Interviewer: Our target is the small ribosomal subunit protein bS6 from Thermodesulfobacteriota: MGLQEYQTVIIVDPDLSEEQIEEVFSKMETTIKQHDGILKEIEKWGLRDLAYKINHKQKGYYALLHYYGKSDIVEKLERNIKMNDKIIRFLTIKVSPKASPVSTMEAQAEAG

The starting design is a 70-residue minibinder: QEREMREAALQIIGDWLAAKGIDMSDVEVEIKRLPSPSEDEYEYEAIIYDKGGKLPPGMRIYAFLRIRLQ

This is the structural model for those sequences.
């Protein structure tokens, strides 16, 4: 199967209408499904203060996408995010409950 | 400017941890700037691991962050 777990935080323009925000989520879900991913959950965190102002905005609308996909799912989703000017920031997290695949590969070099 | 972007990245990580019930003081965060694909973006790799007993033993959380300048 080869699906890996990802979580992506998106920060959406706080001035959008509720309908516009839901449209952003629908596009994210569609992109995930079109690339054989599985959207587990969208956690809507709502308006939050930004530590660093972006375009003079003090707040952003935060949402967490929890999904599974192949190794290219993040690239496909991020391309969609970049084309959406309503998303001002994003962060993708790859969650691993044990040593990362990268660390495992680097540990091979140390063990050799 | 780089310090500001790194601080913004750390806040987003902190917000994510808080949503999971984890305080920043209970983890160690190793954060490194990656070569960015464009001048308009800052990319970071972070490794988050236990300090205060709040994460399962041996668990590491890997984050890739991209902050776009506008």
């Amino acid at each position: 199967m080869g699906l890996q777990e990802y979580q992506t935080v998106i920060i959406v323009d706080p001035d959008l209408s509720e309908e516009q925000i839901e449209e952003v989520f629908s596009k994210m879900e569609t992109t995930i499904k079109q690339h054989d991913g599985i959207l587990k959950e969208i956690e809507k965190w709502g308006l939050r203060d930004l530590a660093y102002k972006i375009n003079h905005k003090q707040k952003g609308y935060y949402a967490l996408l929890h999904y599974y996909g192949k190794s290219d799912i993040v690239e496909k989703l991020e391309r969609n995010i970049k084309m959406n000017d309503k998303i001002i920031r994003f962060l993708t997290i790859k969650v691993s409950p044990k040593a990362s695949p990268v660390s495992t590969m680097e540990a091979q070099a140390e063990a050799g | 400017q780089e310090r500001e972007m790194r601080e913004a990245a750390l806040q987003i990580i902190g917000d994510w941890l808080a949503a999971k019930g984890i305080d920043m003081s209970d983890v160690e965060v190793e954060i490194k700037r990656l070569p960015s694909p464009s001048e308009d973006e800052y990319e970071y790799e972070a490794i988050i691991y236990d300090k205060g007993g709040k994460l399962p033993p041996g668990m590491r959380i890997y984050a890739f962050l991209r902050i776009r300048l506008q």

How does it sit?

Designer: The structures, and every verdict on whether binding rises, falls or holds, are computed rather than measured. The binder's third strand pairs with a target strand, its Tyr62 and Phe64 making backbone hydrogen bonds to target Lys94 and Thr92. Its first helix lies across the target's sheet and reaches the loop around target Tyr52.

Interviewer: In the binder, do asparagine in place of Ile12 and isoleucine in place of Ala19 push affinity up or down?

Designer: Down, by prediction. In the starting helix, Ile12 rests against target Ile11 and Leu91, and Ala19 against target Trp45. The new design has no reliable placement. A polar asparagine probably suits that greasy patch poorly, but either swap could be responsible.

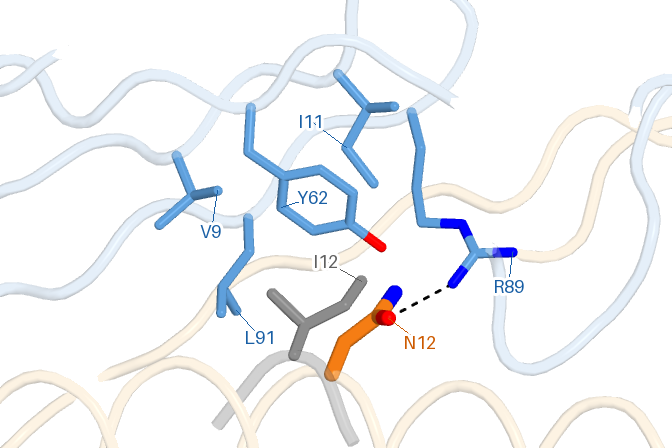
Asparagine in place of Ile12, with the old side chain gray, the new one orange, and target residues including Ile11 and Leu91 blue. Throughout, dashed lines are the polar contacts of just the one model drawn; a bond that most other predictions lack is treated as absent in the text.

Interviewer: What is the impact of alanine in place of Arg66 and phenylalanine in place of Ile67?

Designer: Predicted binding strength is essentially unaffected. On the third strand, alanine removes a positive charge near target Lys82 and makes a backbone hydrogen bond to target Phe90. Phenylalanine leans on target Arg89 as isoleucine does. Binder Glu43 also gains a salt bridge to target Lys82, yet the starting design remains the current lead.

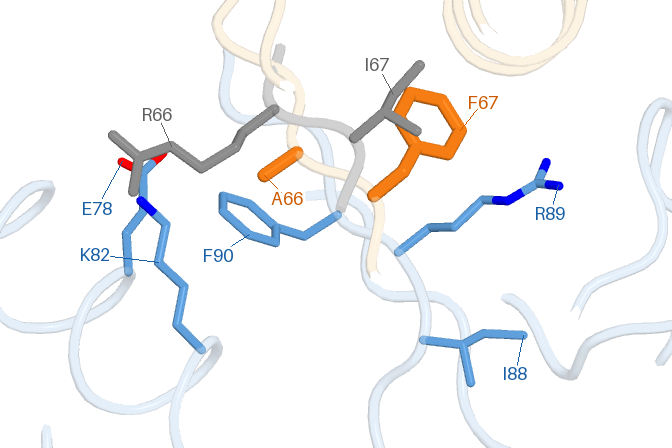
Alanine in place of Arg66 and phenylalanine in place of Ile67, beside target Lys82, Arg89 and Phe90.

Interviewer: Assume aspartate in place of Pro37 and phenylalanine in place of Glu41. Is binding predicted to drop?

Designer: No, it's predicted to stay level. Loop position 37 makes no lasting contact either way. On the second strand, position 41 trades a salt bridge with target Lys82 for packing against that lysine and target Phe90, perhaps an even exchange.

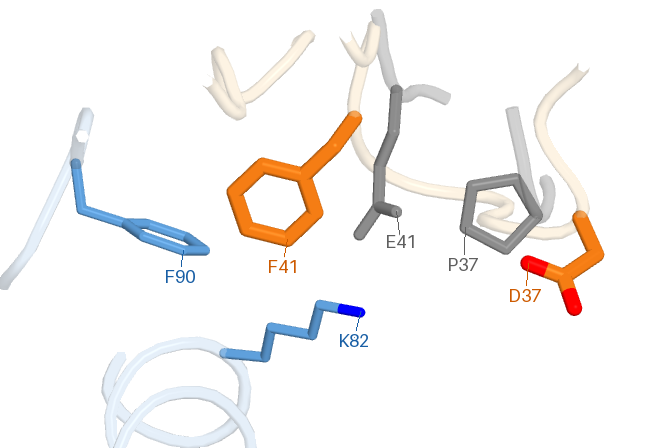
Phenylalanine in place of Glu41 and aspartate in place of Pro37, with target Lys82 and Phe90.

Interviewer: Do isoleucine in place of Trp16 and aspartate in place of Ile67 strengthen the hold?

Designer: No, modelled binding gets weaker, and the binder's position becomes uncertain. Trp16 normally hydrogen-bonds to target Gln7 and covers target Val9 and Ile93, while Ile67 lies against target Arg89. Both swaps remove nonpolar surface, which may explain the loss.

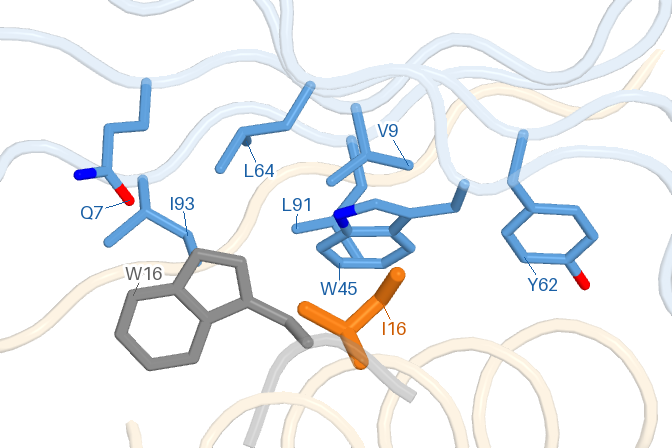
Isoleucine in place of Trp16, near target Gln7, Val9 and Ile93.

Interviewer: Could phenylalanine in place of Lys20 and methionine in place of Phe64 give a tighter hold?

Designer: No, a looser hold is predicted, with no trustworthy arrangement to inspect. Phenylalanine cannot reproduce the hydrogen bond from helix residue Lys20 to target Gln7. Phe64 bonds to target Thr92 through its backbone, though its ring may help steady the strand. I can't separate the effects.

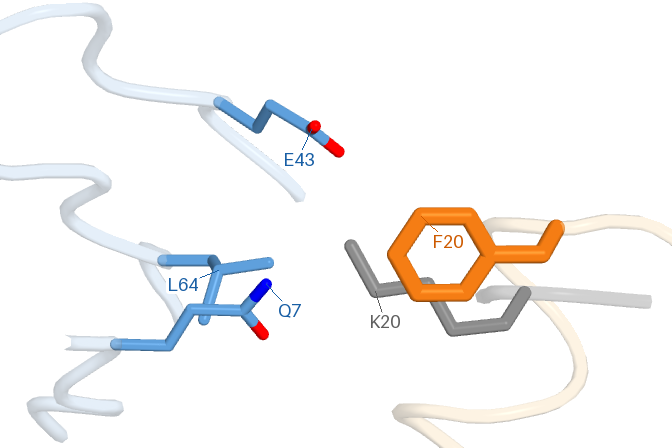
Phenylalanine in place of Lys20, near the target's Gln7, Glu43 and Leu64.

Interviewer: Which way does leucine in place of Trp16 move affinity on its own?

Designer: Down, in the prediction, and the binder finds no dependable position. Leucine is hydrophobic, but lacks both the broad ring that covers target Val9 and Ile93 and a hydrogen-bond donor for target Gln7. Isoleucine shares those limits, so greasiness alone seems insufficient here.

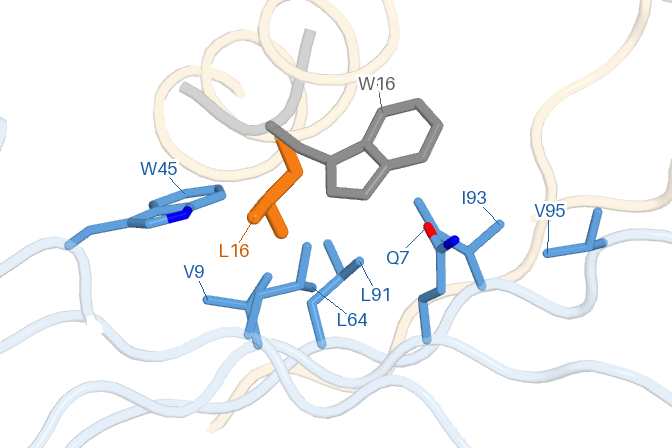
Leucine in place of Trp16, near target Gln7, Val9 and Ile93.

Interviewer: What do tryptophan in place of Glu41 and isoleucine in place of Leu65 do to binding strength?

Designer: Computed binding strength increases. Trp41 lies against target Lys82 and Phe90, while binder Glu43 takes over the salt bridge to that lysine. Ile65 keeps leucine's contact with target Leu91. Adding aromatic packing while retaining a charge pair plausibly helps. Both swaps enter the current lead.

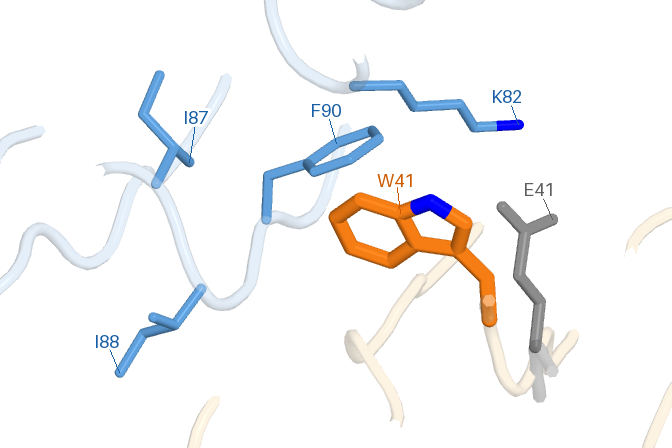
Tryptophan in place of Glu41, beside target Lys82, Ile88 and Phe90.

Interviewer: Suppose we add phenylalanine in place of Met59 and valine in place of Ala63. Would binding drop?

Designer: Yes, it's predicted to drop. Loop residue Met59 grazes target Val95, Ser96 and Ala99, whereas phenylalanine finds no stable contact. Val63 presses on target Leu91 and Ile93, which alanine only brushes, and the binder shifts. Extra bulk in the pairing strand may disturb the fit.

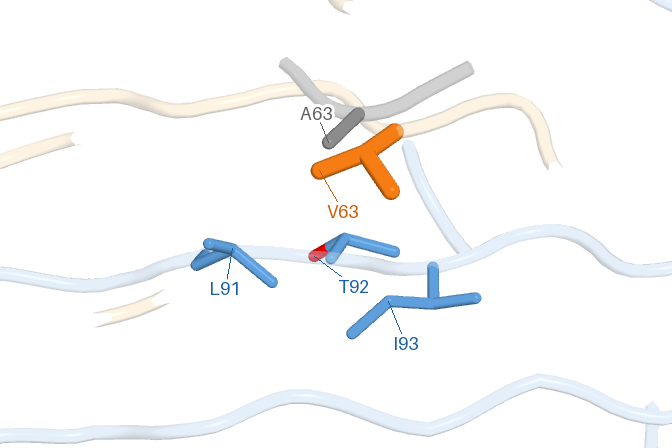
Valine in place of Ala63, beside target Leu91, Thr92 and Ile93.

Interviewer: Do lysine in place of Ala19 and lysine in place of Arg60 strengthen binding?

Designer: No, predicted binding stays roughly where it is. Lys19 still meets target Trp45, but brings positive charge near target Arg48. Position 60 goes from skimming target Glu106 to a backbone hydrogen bond with target Ser96. The effects may cancel, and neither swap is kept.

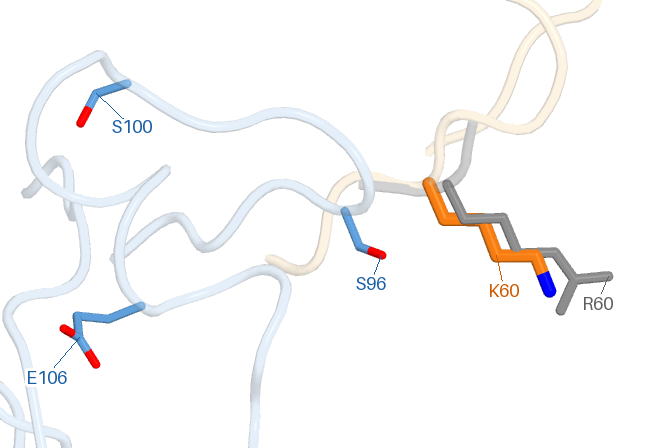
Lysine in place of Arg60, with target Ser96, Ser100 and Glu106.

Interviewer: Could glycine in place of Arg66 tighten the hold?

Designer: Yes, a far tighter hold is predicted. In the current lead, Arg66 forms a salt bridge with target Glu78 but sits near the positive target Lys82. Glycine keeps the backbone bond to target Phe90, while binder Trp41 gains a hydrogen bond to the backbone of target Lys82 and contact with target Ile88. Removing arginine may ease repulsion and let tryptophan settle. The earlier alanine design lacks Trp41 and carries another swap, which could explain its level result. Gly66 is carried forward.

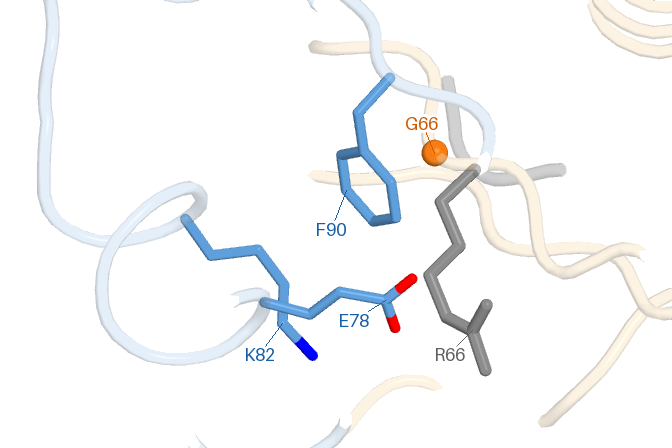
Glycine in place of Arg66, beside target Glu78, Lys82 and Phe90.

Interviewer: Does leucine in place of Glu7 push affinity up or down?

Designer: Neither direction, the prediction suggests. Both side chains reach from the helix to target Tyr52, so a greasier contact alone seems to add little. The current lead stands.

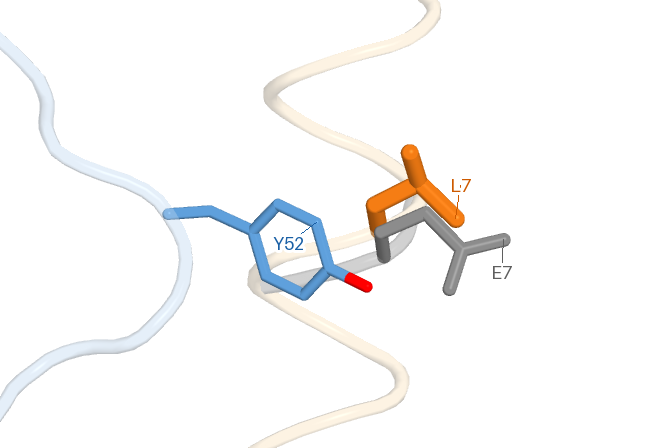
Leucine in place of Glu7, beside target Tyr52.

Interviewer: What is the impact of phenylalanine in place of the binder's Tyr62 and arginine in place of Ile65?

Designer: Predicted binding strength decreases sharply. Position 62 loses its backbone hydrogen bond to target Lys94. Arg65 still touches target Leu91, but binder Trp16 no longer does. A charge in that hydrophobic patch could disrupt strand pairing, though losing tyrosine's hydroxyl may also matter.

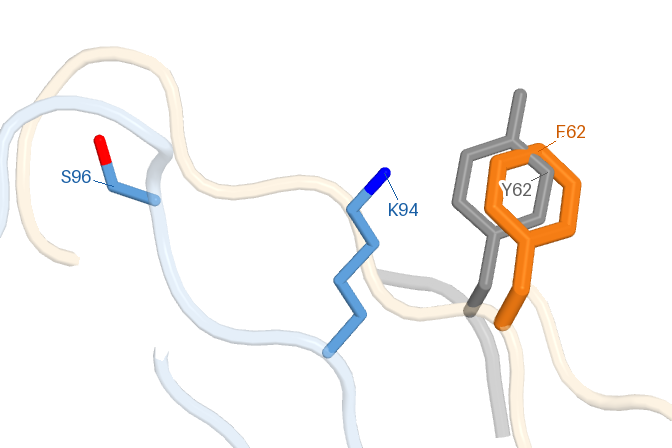
Phenylalanine in place of binder Tyr62, beside target Lys94 and Ser96.

Interviewer: Assume glutamate returns in place of Trp41. Is binding expected to fall?

Designer: Yes, it's expected to fall. Tryptophan touches target Lys82, Ile88, Arg89 and Phe90 and bonds to the lysine's backbone, while glutamate makes no persistent contact. Because this swap comes alone, it shows that Trp41 itself contributes in the model.

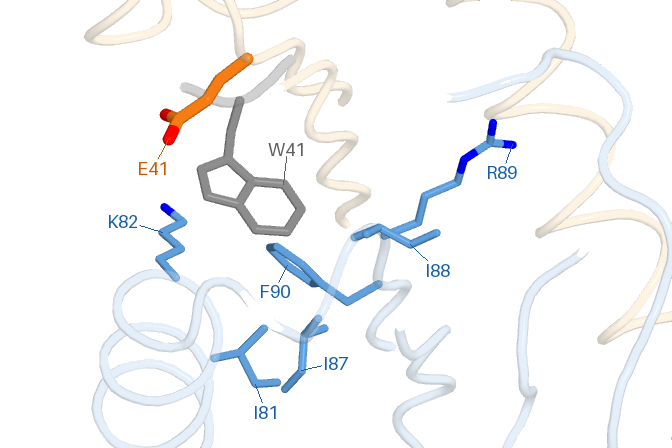
Glutamate in place of Trp41, near target Lys82, Ile88, Arg89 and Phe90.

Interviewer: Does glutamate in place of Trp41, together with leucine in place of Ile65, strengthen the current lead's hold?

Designer: No, computed binding gets much weaker. The tryptophan contacts vanish again, and binder Gln11 loses touch with target Leu50. The larger fall suggests that isoleucine is preferable at 65, at least alongside Glu41. Both isomers touch target Leu91, so that contact doesn't explain it, but isoleucine's beta branching generally suits strands.

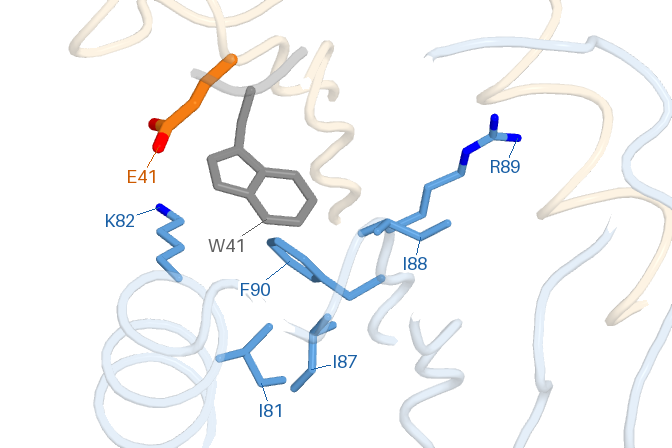
Glutamate in place of Trp41 in the paired swap, with target Lys82, Ile88 and Phe90.

Interviewer: Could methionine in place of Glu7 and glutamate in place of Gln11 give a tighter hold?

Designer: Yes, the modelled hold is tighter. Met7 stays against target Tyr52. Gln11 hydrogen-bonds to the backbone of target Asp49 and Ala51, whereas Glu11 bonds to that of Ala51 and Tyr52 and adds a salt bridge to target Arg89. That charge pair is a plausible cause, though neither swap is isolated. Both join the current lead.

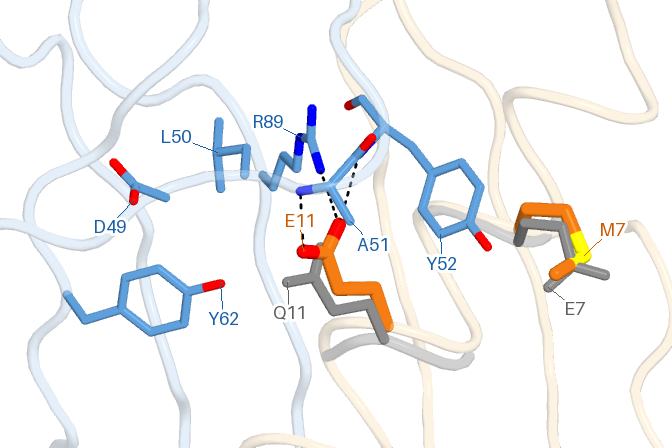
Glutamate in place of Gln11 and methionine in place of Glu7, near target Ala51, Tyr52 and Arg89.

Interviewer: Do valine in place of Met7 and serine in place of Glu43 move affinity up or down?

Designer: Down, as predicted. Valine still meets target Tyr52, but binder Glu11 stops packing against that residue. On the second strand, the short, neutral serine gives up the salt bridge to target Lys82 and scarcely reaches it. Either loss could contribute.

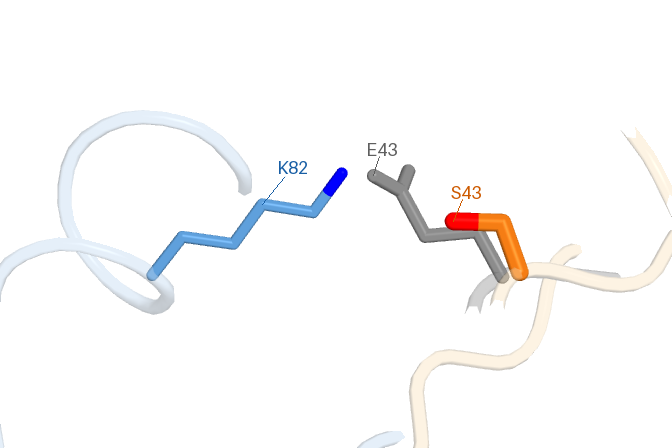
Serine in place of binder Glu43, beside target Lys82.

Interviewer: Which design comes out best overall?

Designer: The one carrying Met7, Glu11, Trp41, Ile65 and Gly66. Its interface is confidently modelled, and it is predicted to bind far better than the start: QEREMRMAALEIIGDWLAAKGIDMSDVEVEIKRLPSPSEDWYEYEAIIYDKGGKLPPGMRIYAFIGIRLQ

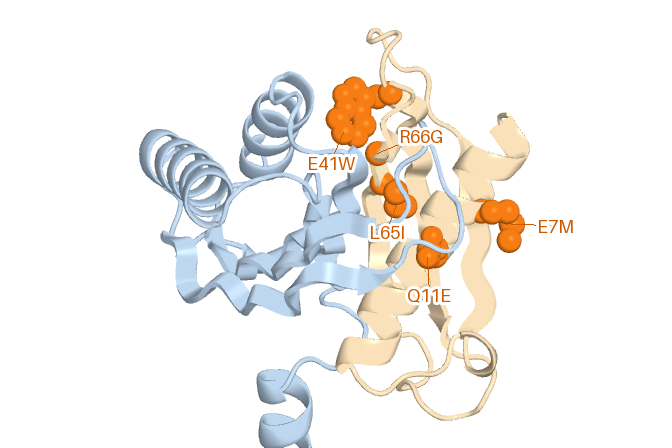
The whole final complex, with the target pale blue, the binder pale orange and side chains that differ from the start as orange spheres.

Interviewer: So what does this target want from a binder?

Designer: The predictions favor a strand whose positions 62, 64 and 66 pair with the backbone of target Lys94, Thr92 and Phe90, with isoleucine at 65 against target Leu91. Around target Lys82, they favor glycine at binder position 66, a large tryptophan ring at 41 and probably an acid at 43.

On the binder's helix, they favor Ile12 and Trp16 over the hydrophobic sheet, with Trp16 and Lys20 hydrogen-bonding to target Gln7. Met7 and Glu11 together suit the target's Tyr52 loop and nearby Arg89.

They argue against an aliphatic replacement for Trp16, an acid at 41 and arginine at 66. Less certainly, because those swaps come in pairs, they discourage polar or charged side chains at 12, 65 and 67, and extra bulk at 63.